# Swapping side chains on a minibinder for a helix-hairpin-helix protein

The starting design is an 85-residue minibinder that rests its first and third helices against the target, a helix-hairpin-helix domain-containing protein from Paraglaciecola. All structures and binding effects described here are computed, not measured in a laboratory.

Target: MMNKYTVAFLFSLSSLLFLPSFLHAAPVKNEASQVKTVKVNINTAHLEELILLPGIGAKKAQSIIEYRTKNGKFKSLNELTEVKGIGSKMLQKLEGRIKLN

Starting design: SEFEEELSRLIRRVKLEFLEVFLLRRRGGEREARRRMRRLRRRNRREVRRIMRENGGEEDLPEEIRMDLDAGYTEDDGYDELLDQ

Computed backbone of the complex, before any changes:
């Protein structure tokens, strides 16, 4: 019934068992019981962190880094709309996920 | 729901896989990166569609997941052109 691609996909998921353990170790703080308080710092985050934002893949994440490298740190969240591919509607969806400091 | 969590975990893994390929391209492995990107996109698109079919379609997805699907990194919708800029 399941083909070999489905089995191979399940095998690649086996590495996720270690990822959840690693992530669980990070949230030992009880004041961070709600996930929506975990924000990505757009001035310091690496590509690996930026791509976890909704709607942000490798291309947009690289554009964020290039923008802040050329123009200096973001001074406001609205400045993100200056990055190619990030408009005001996407910024609105990101505002609960990002921070400057 | 379990369906939304499964899809979210798949999308997160897909984003990390594409990041690895994107970085390979920047290190000068552009031809290999393009081949890997195409294979990953096709495989991941099939898997997302399989999950969606088994769970009744994509119309009720959380906005966060819909934004990731719309970004095109799991689809073949012009992503190669974006990477070549």
């Amino acid at each position: 019934m399941m083909n070999k691609y489905t089995v191979a996909f399940l095998f690649s998921l086996s590495s996720l068992l270690f990822l959840p353990s690693f992530l669980h170790a990070a949230p030992v703080k009880n004041e961070a019981s709600q996930v929506k308080t975990v924000k990505v710092n757009i001035n310091t985050a690496h590509l690996e962190e930026l791509i976890l934002l909704p709607g942000i893949g490798a291309k947009k994440a690289q554009s964020i880094i290039e923008y802040r490298t050329k123009n200096g740190k973001f001074k406001s969240l609205n400045e993100l709309t200056e990055v190619k591919g990030i408009g005001s509607k996407m910024l609105q969806k990101l505002e609960g996920r990002i921070k400057l400091n | 729901s379990e369906f939304e969590e499964e899809l979210s975990r798949l999308i997160r893994r897909v984003k990390l896989e594409f990041l690895e390929v994107f970085l390979l391209r920047r290190r000068g492995g552009e031809r290999e990166a393009r081949r890997r990107m195409r294979r990953l996109r096709r495989r991941n698109r099939r898997e997302v569609r399989r999950i969606m079919r088994e769970n009744g379609g994509e119309e009720d997805l959380p906005e966060e997941i819909r934004m990731d699907l719309d970004a095109g990194y799991t689809e073949d919708d012009g992503y190669d052109e974006l990477l070549d800029q």

On binder helix 1, R12, L19 and F22 lean on target helices, while K15 hydrogen-bonds to the backbone of target I51 and L53. Helix 3 covers the target loop at P54 and G55, and its E64 forms a salt bridge with target R97.

Each mutant is compared with its parent, the best design so far. Residues are the binder's unless marked as the target's.

## L10P, K15Q and E63A

What do these swaps in helices 1 and 3 do? Predicted binding is far weaker, and the model cannot place the mutant reliably. K15 had bonded to the target backbone, and E63 had touched target K93. L10 lay outside the interface, but proline may disrupt its helix. Any of these could be responsible.

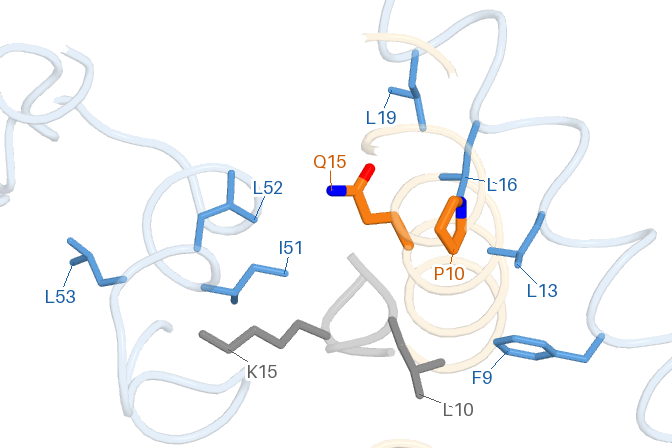
K15Q and L10P overlaid on the parent's pose with target residues including I51, L52 and L53, showing old side chains gray, new ones orange and target residues blue. Throughout, dashed lines are the polar contacts of just the one model drawn; the text follows the consensus of the predictions, so the two can differ.

## E58F, T74F and Q85L

How do three hydrophobic loop residues fare? Computed binding goes up sharply, and this mutant becomes the parent. The binder repositions, and its previously unengaged last residue makes a backbone-to-backbone hydrogen bond with target G57. D84 gains a salt bridge to target K59. Neither phenylalanine holds a contact, and no swap can be credited individually.

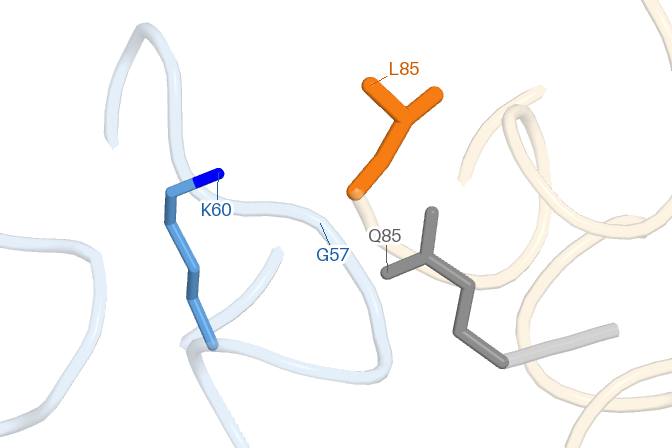
Q85L with target G57 and K60, the old binder overlaid on the new pose.

## R12E, E20D and L23F

What follows from changing helix 1 alone? The mutant ranks far worse. R12 had touched target L52 and bonded to the backbone of target A32; glutamate does neither. F23 gains target E48, while position 20 stays uninvolved. The binder moves, and L19 and F22 lose target L47 and A58 respectively, suggesting a less favorable seat for the helix.

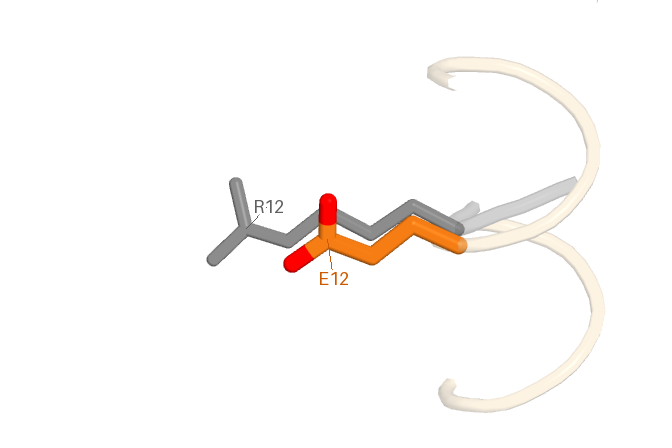
R12E with the old binder overlaid on the new pose and no target residue close enough to draw.

## R25K, M52L and D76E

Do three conservative swaps matter? They are predicted to diminish binding greatly. These positions, in helix 1, helix 2 and a loop, engage the target neither before nor after. K15 and L16 slip off target I51 as the binder moves, so the effect appears indirect.

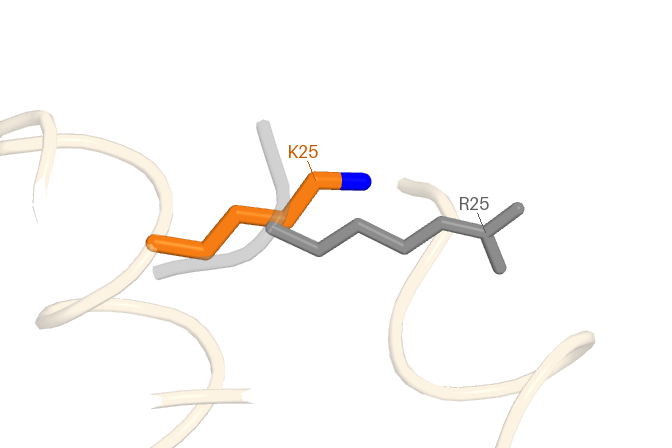
R25K, with no target residue near enough to show.

## L16G, E47I and E54A

What about glycine in helix 1 and two fewer acids in helix 2? Computed binding goes down. L16 had rested against target I51, which glycine, lacking a side chain, only grazes. The helix 2 positions make no lasting contact. The D84 salt bridge and L85 backbone bond also disappear, so the cost may extend beyond local packing.

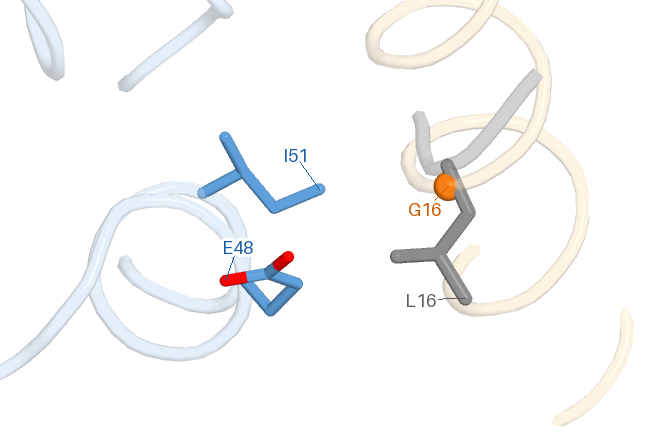
L16G beside target E48 and I51.

## R26E, D76E and L82I

How does a charge reversal in helix 1 fare alongside two mild swaps? Predicted binding is stronger, and all three carry forward. R26 had hydrogen-bonded to target Q62, which glutamate merely brushes. Position 76 and helix 4's position 82 remain outside the interface. In the adjusted pose, L85 gains a backbone bond to target K60, perhaps offsetting that loss and the loss of D84's salt bridge.

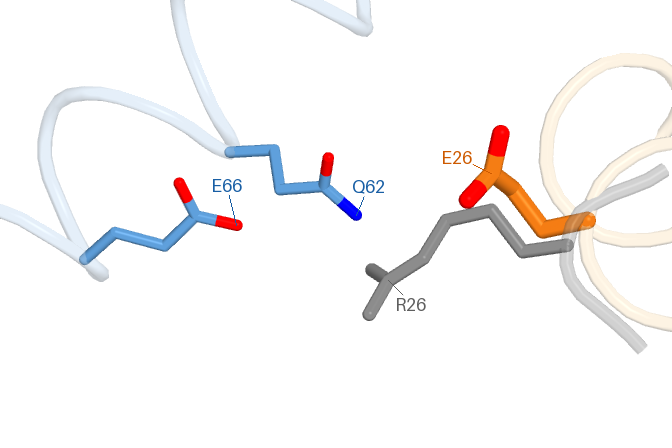
R26E beside target Q62 and E66.

## L16R and L85F

What happens when two leucines give way to larger residues? The mutant is more likely to bind, by the model, and becomes the parent. L16 had lain against target E48 and L52, whereas arginine only skims target I51 and L52. At the tail, F85 covers target G55, I56 and G57, with backbone bonds to target G57 and K60. Glycines leave backbone exposed for a flat ring to lie on, a plausible but unisolated source of the gain.

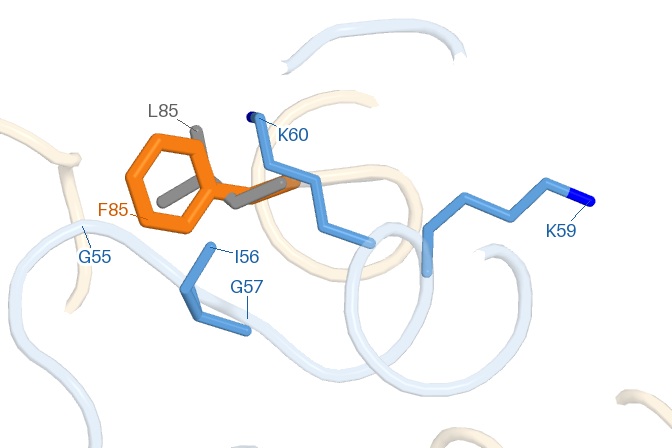
L85F with target G55, I56, G57, K59 and K60.

## L10F, I65V and D84E

What comes of swaps in helices 1, 3 and 4? Predicted binding is much weaker. Positions 10 and 65 stay clear of the target. The longer E84 meets target K59 more fully than aspartate did, but F85 leaves target G55 and I56, and K15 loses its bond to the target I56 backbone. The added contact apparently cannot compensate.

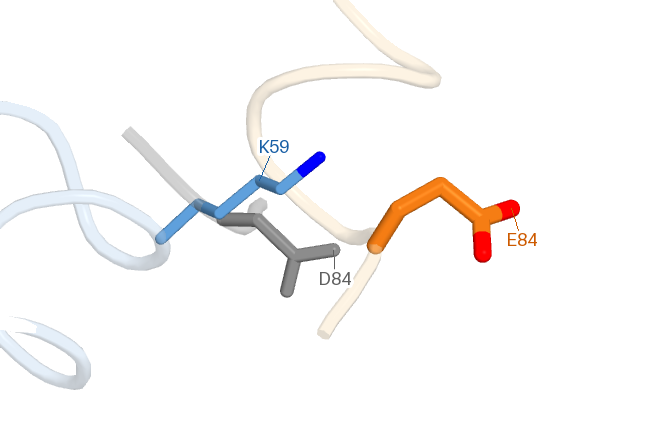
D84E with target K59, the old binder overlaid on the new pose.

## R25K, M52L and D84E

Does D84E behave differently with these partners? This mutant also ranks far worse. None of the new side chains holds the target, and even the faint contact between position 84 and target K59 is gone. K15 and F85 suffer the same losses, although the overall pose stays put.

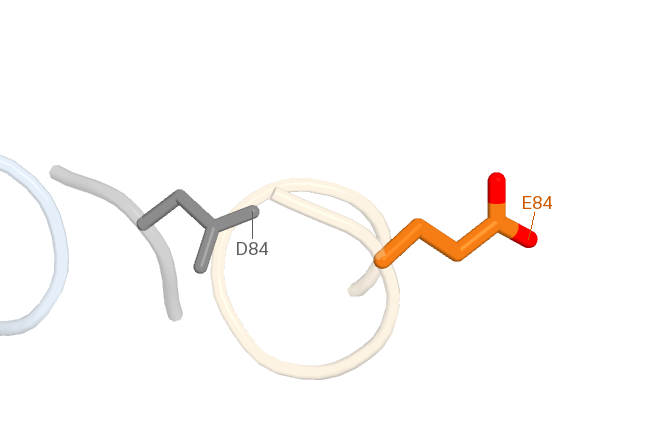
D84E with the old binder overlaid on the new pose and no target residue in drawing range.

## R12K and F22S

How does helix 1 take lysine and serine? Computed binding drops steeply, with no dependable placement of the binder. R12 had touched target L52, and F22 had spanned target A58, K59 and Q62. Replacing a broad ring with a small polar group is the likelier cause, though lysine may contribute.

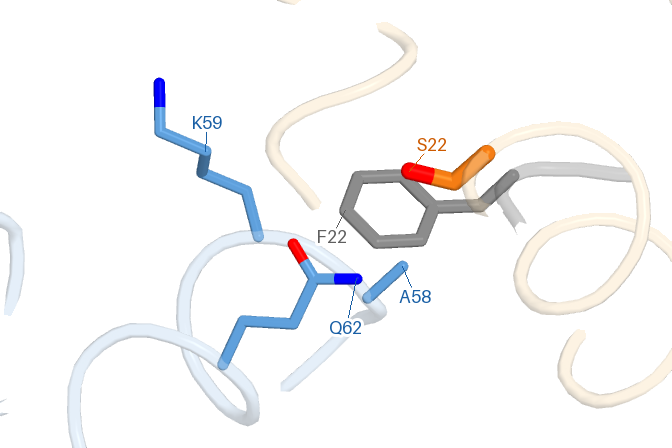
F22S with target A58, K59 and Q62.

## E64K and D84K

What if acids in helices 3 and 4 become lysines? The mutant is far less likely to bind, by the model. K64 still touches target P54 but cannot form glutamate's salt bridge with target R97, and K84 loses touch with target K59. Like charges may repel at both sites. Y73 finds target I56 and G57 as the binder moves, while F85 loses target G55 and I56.

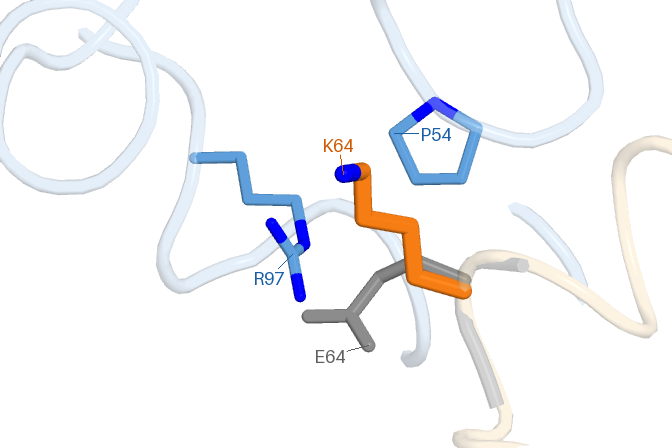
E64K beside target P54 and R97.

## M52L, E64D and A71S

What if position 64 keeps its charge but shortens, alongside swaps in helices 2 and 3? Predicted binding is far weaker. D64 preserves both the target P54 contact and the salt bridge to target R97, and positions 52 and 71 remain unengaged. K15 loses its bond to target I56, but the swapped residues' own contacts do not explain the drop.

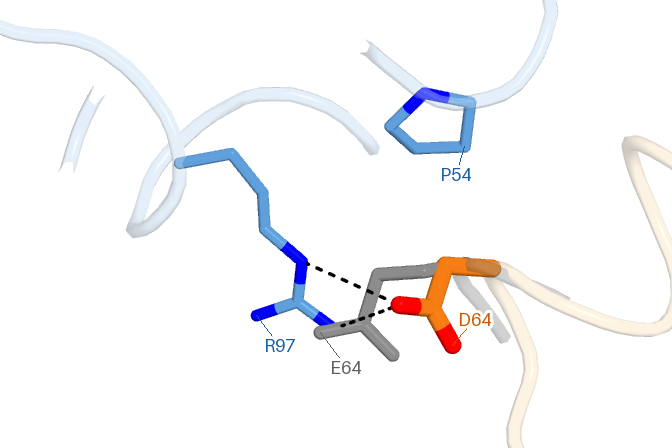
E64D with target P54 and R97, the old binder overlaid on the new pose.

## A71S and D84E

How do these swaps in helices 3 and 4 work together? They are predicted to diminish binding sharply. S71, like alanine, holds no contact, while E84 leans more fully on target K59. K15 trades the backbone of target I56 for that of target L52, hinting that its exact placement matters.

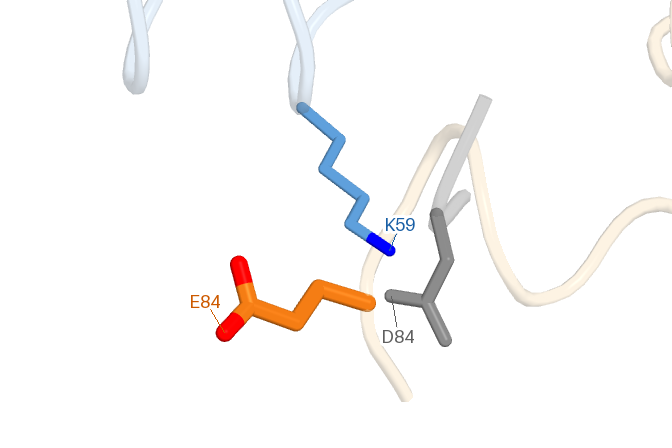
D84E beside target K59.

## F18H and E64D

What does aspartate at 64 do when paired with histidine in helix 1? The mutant ranks worse. Position 18 makes no lasting contact with either ring. D64 keeps the salt bridge but packs less against target R97, and K15 again loses target I56. Retaining the charge evidently does not guarantee the parent's fit.

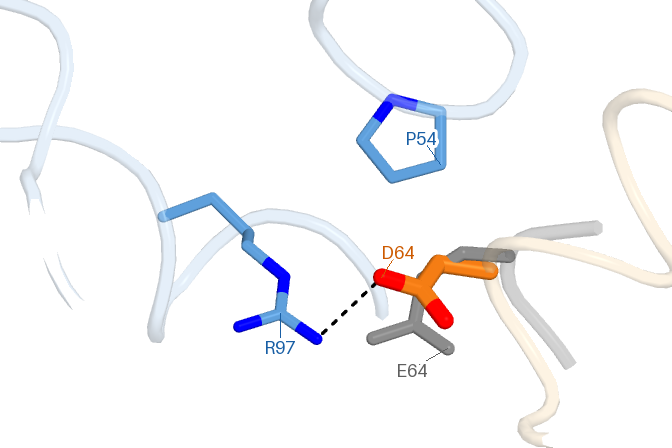
E64D beside target P54 and R97.

## M52L and G78S

What do small changes in helix 2 and a loop bring? Computed binding goes down a long way. Neither position engages the target before or after, yet K15 and F85 both lose target I56. M52 may support the fold, or G78 may allow a turn that positions the tail, but the contacts cannot tell.

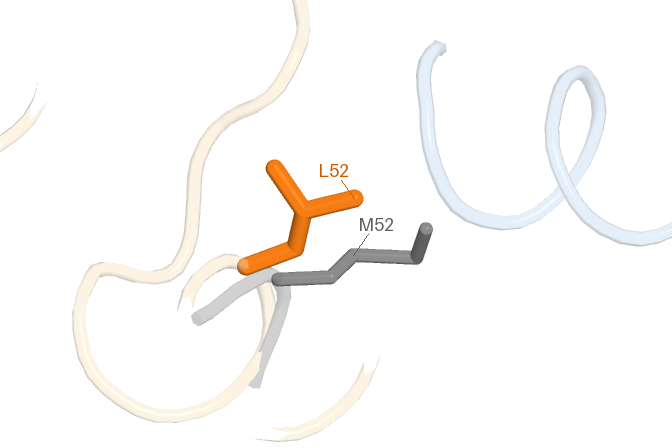
M52L with the old binder overlaid on the new pose and no target residue close enough to show.

## R12N, D68N and D84W

How do two asparagines and a tryptophan fare? The mutant ranks much worse. N12 still touches target L52, and N68 keeps the bond to target G55 while adding contact with target P54. W84 loses aspartate's light touch on target K59, and F85 comes off target G55 through G57. Bulk at 84 may displace the neighboring ring.

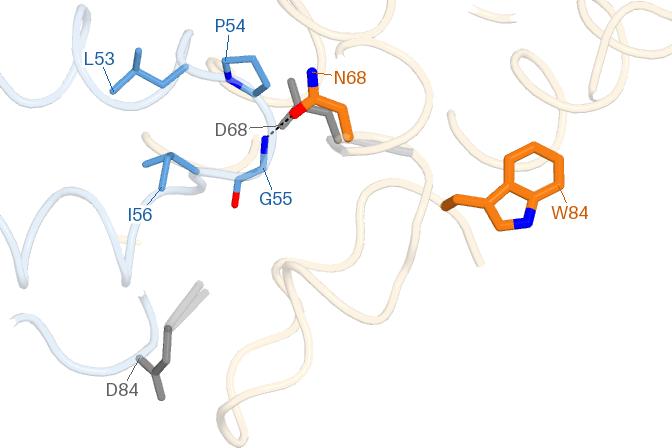
D68N and D84W with target L53, P54, G55 and I56, the old binder overlaid on the new pose.

## F22H and L83F

What do new rings in helices 1 and 4 do? Predicted binding is far weaker. The smaller, more polar H22 keeps target A58 but exchanges target K59 and Q62 for target L47. F83 loses leucine's slight contact with target A58 and K59. D84 regains its salt bridge, apparently too little to offset F85 leaving target G55 and I56.

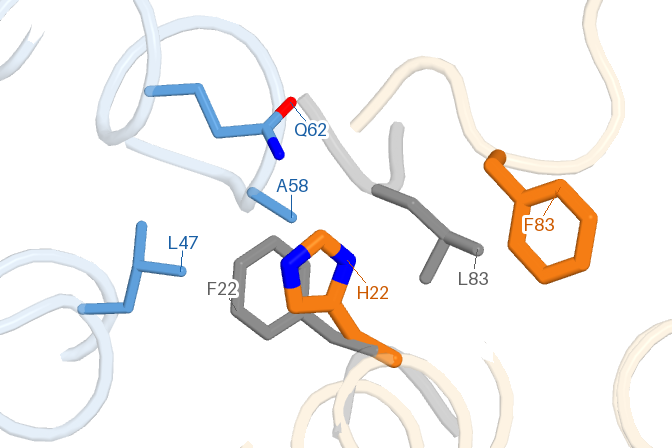
F22H and L83F with target L47, A58 and Q62, the old binder overlaid on the new pose.

## What this target wants from a binder

The best design is the L16R and L85F mutant, which also inherits R26E, E58F, T74F, D76E and L82I. It ranks far better than the start, with a confidently predicted interface.

Final design: SEFEEELSRLIRRVKREFLEVFLLRERGGEREARRRMRRLRRRNRREVRRIMRENGGFEDLPEEIRMDLDAGYFEEDGYDEILDF

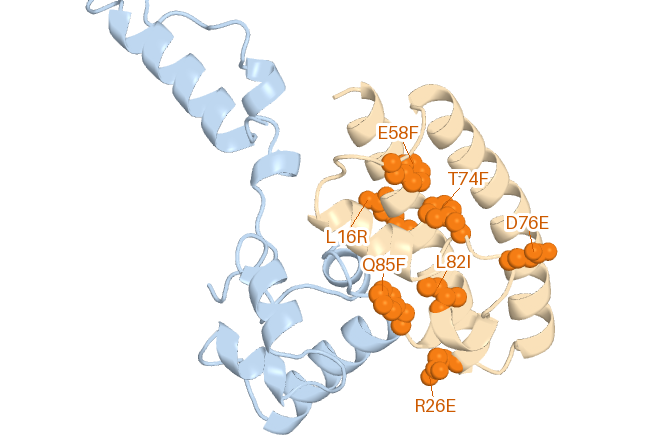
The final complex, with the target pale blue, the binder pale orange and side chains that differ from the start as orange spheres.

The predictions favor enclosing the target's P54 to G57 loop. Lysine at binder position 15 bonds to the backbone of target I51, L53 and I56, and phenylalanine at 85 covers target G55 through G57. D68 hydrogen-bonds to target G55, while nonpolar M67 rests on target P54 and K93.

Around that loop, they favor hydrophobic L19 against target L47, E48, I51 and A58, aromatic F22 across target A58, K59 and Q62, and R12 against target L52. Glutamates at 63 and 64 pair with target K93 and R97.

The predictions discourage proline in helix 1, polar replacements for F22, a shortened or positive residue at 64, and changes that dislodge K15 or F85. Every mutant that altered M52 or D84 ranked far worse, although neither holds the target firmly in the final design. Since swaps always came in groups, these preferences remain inferences.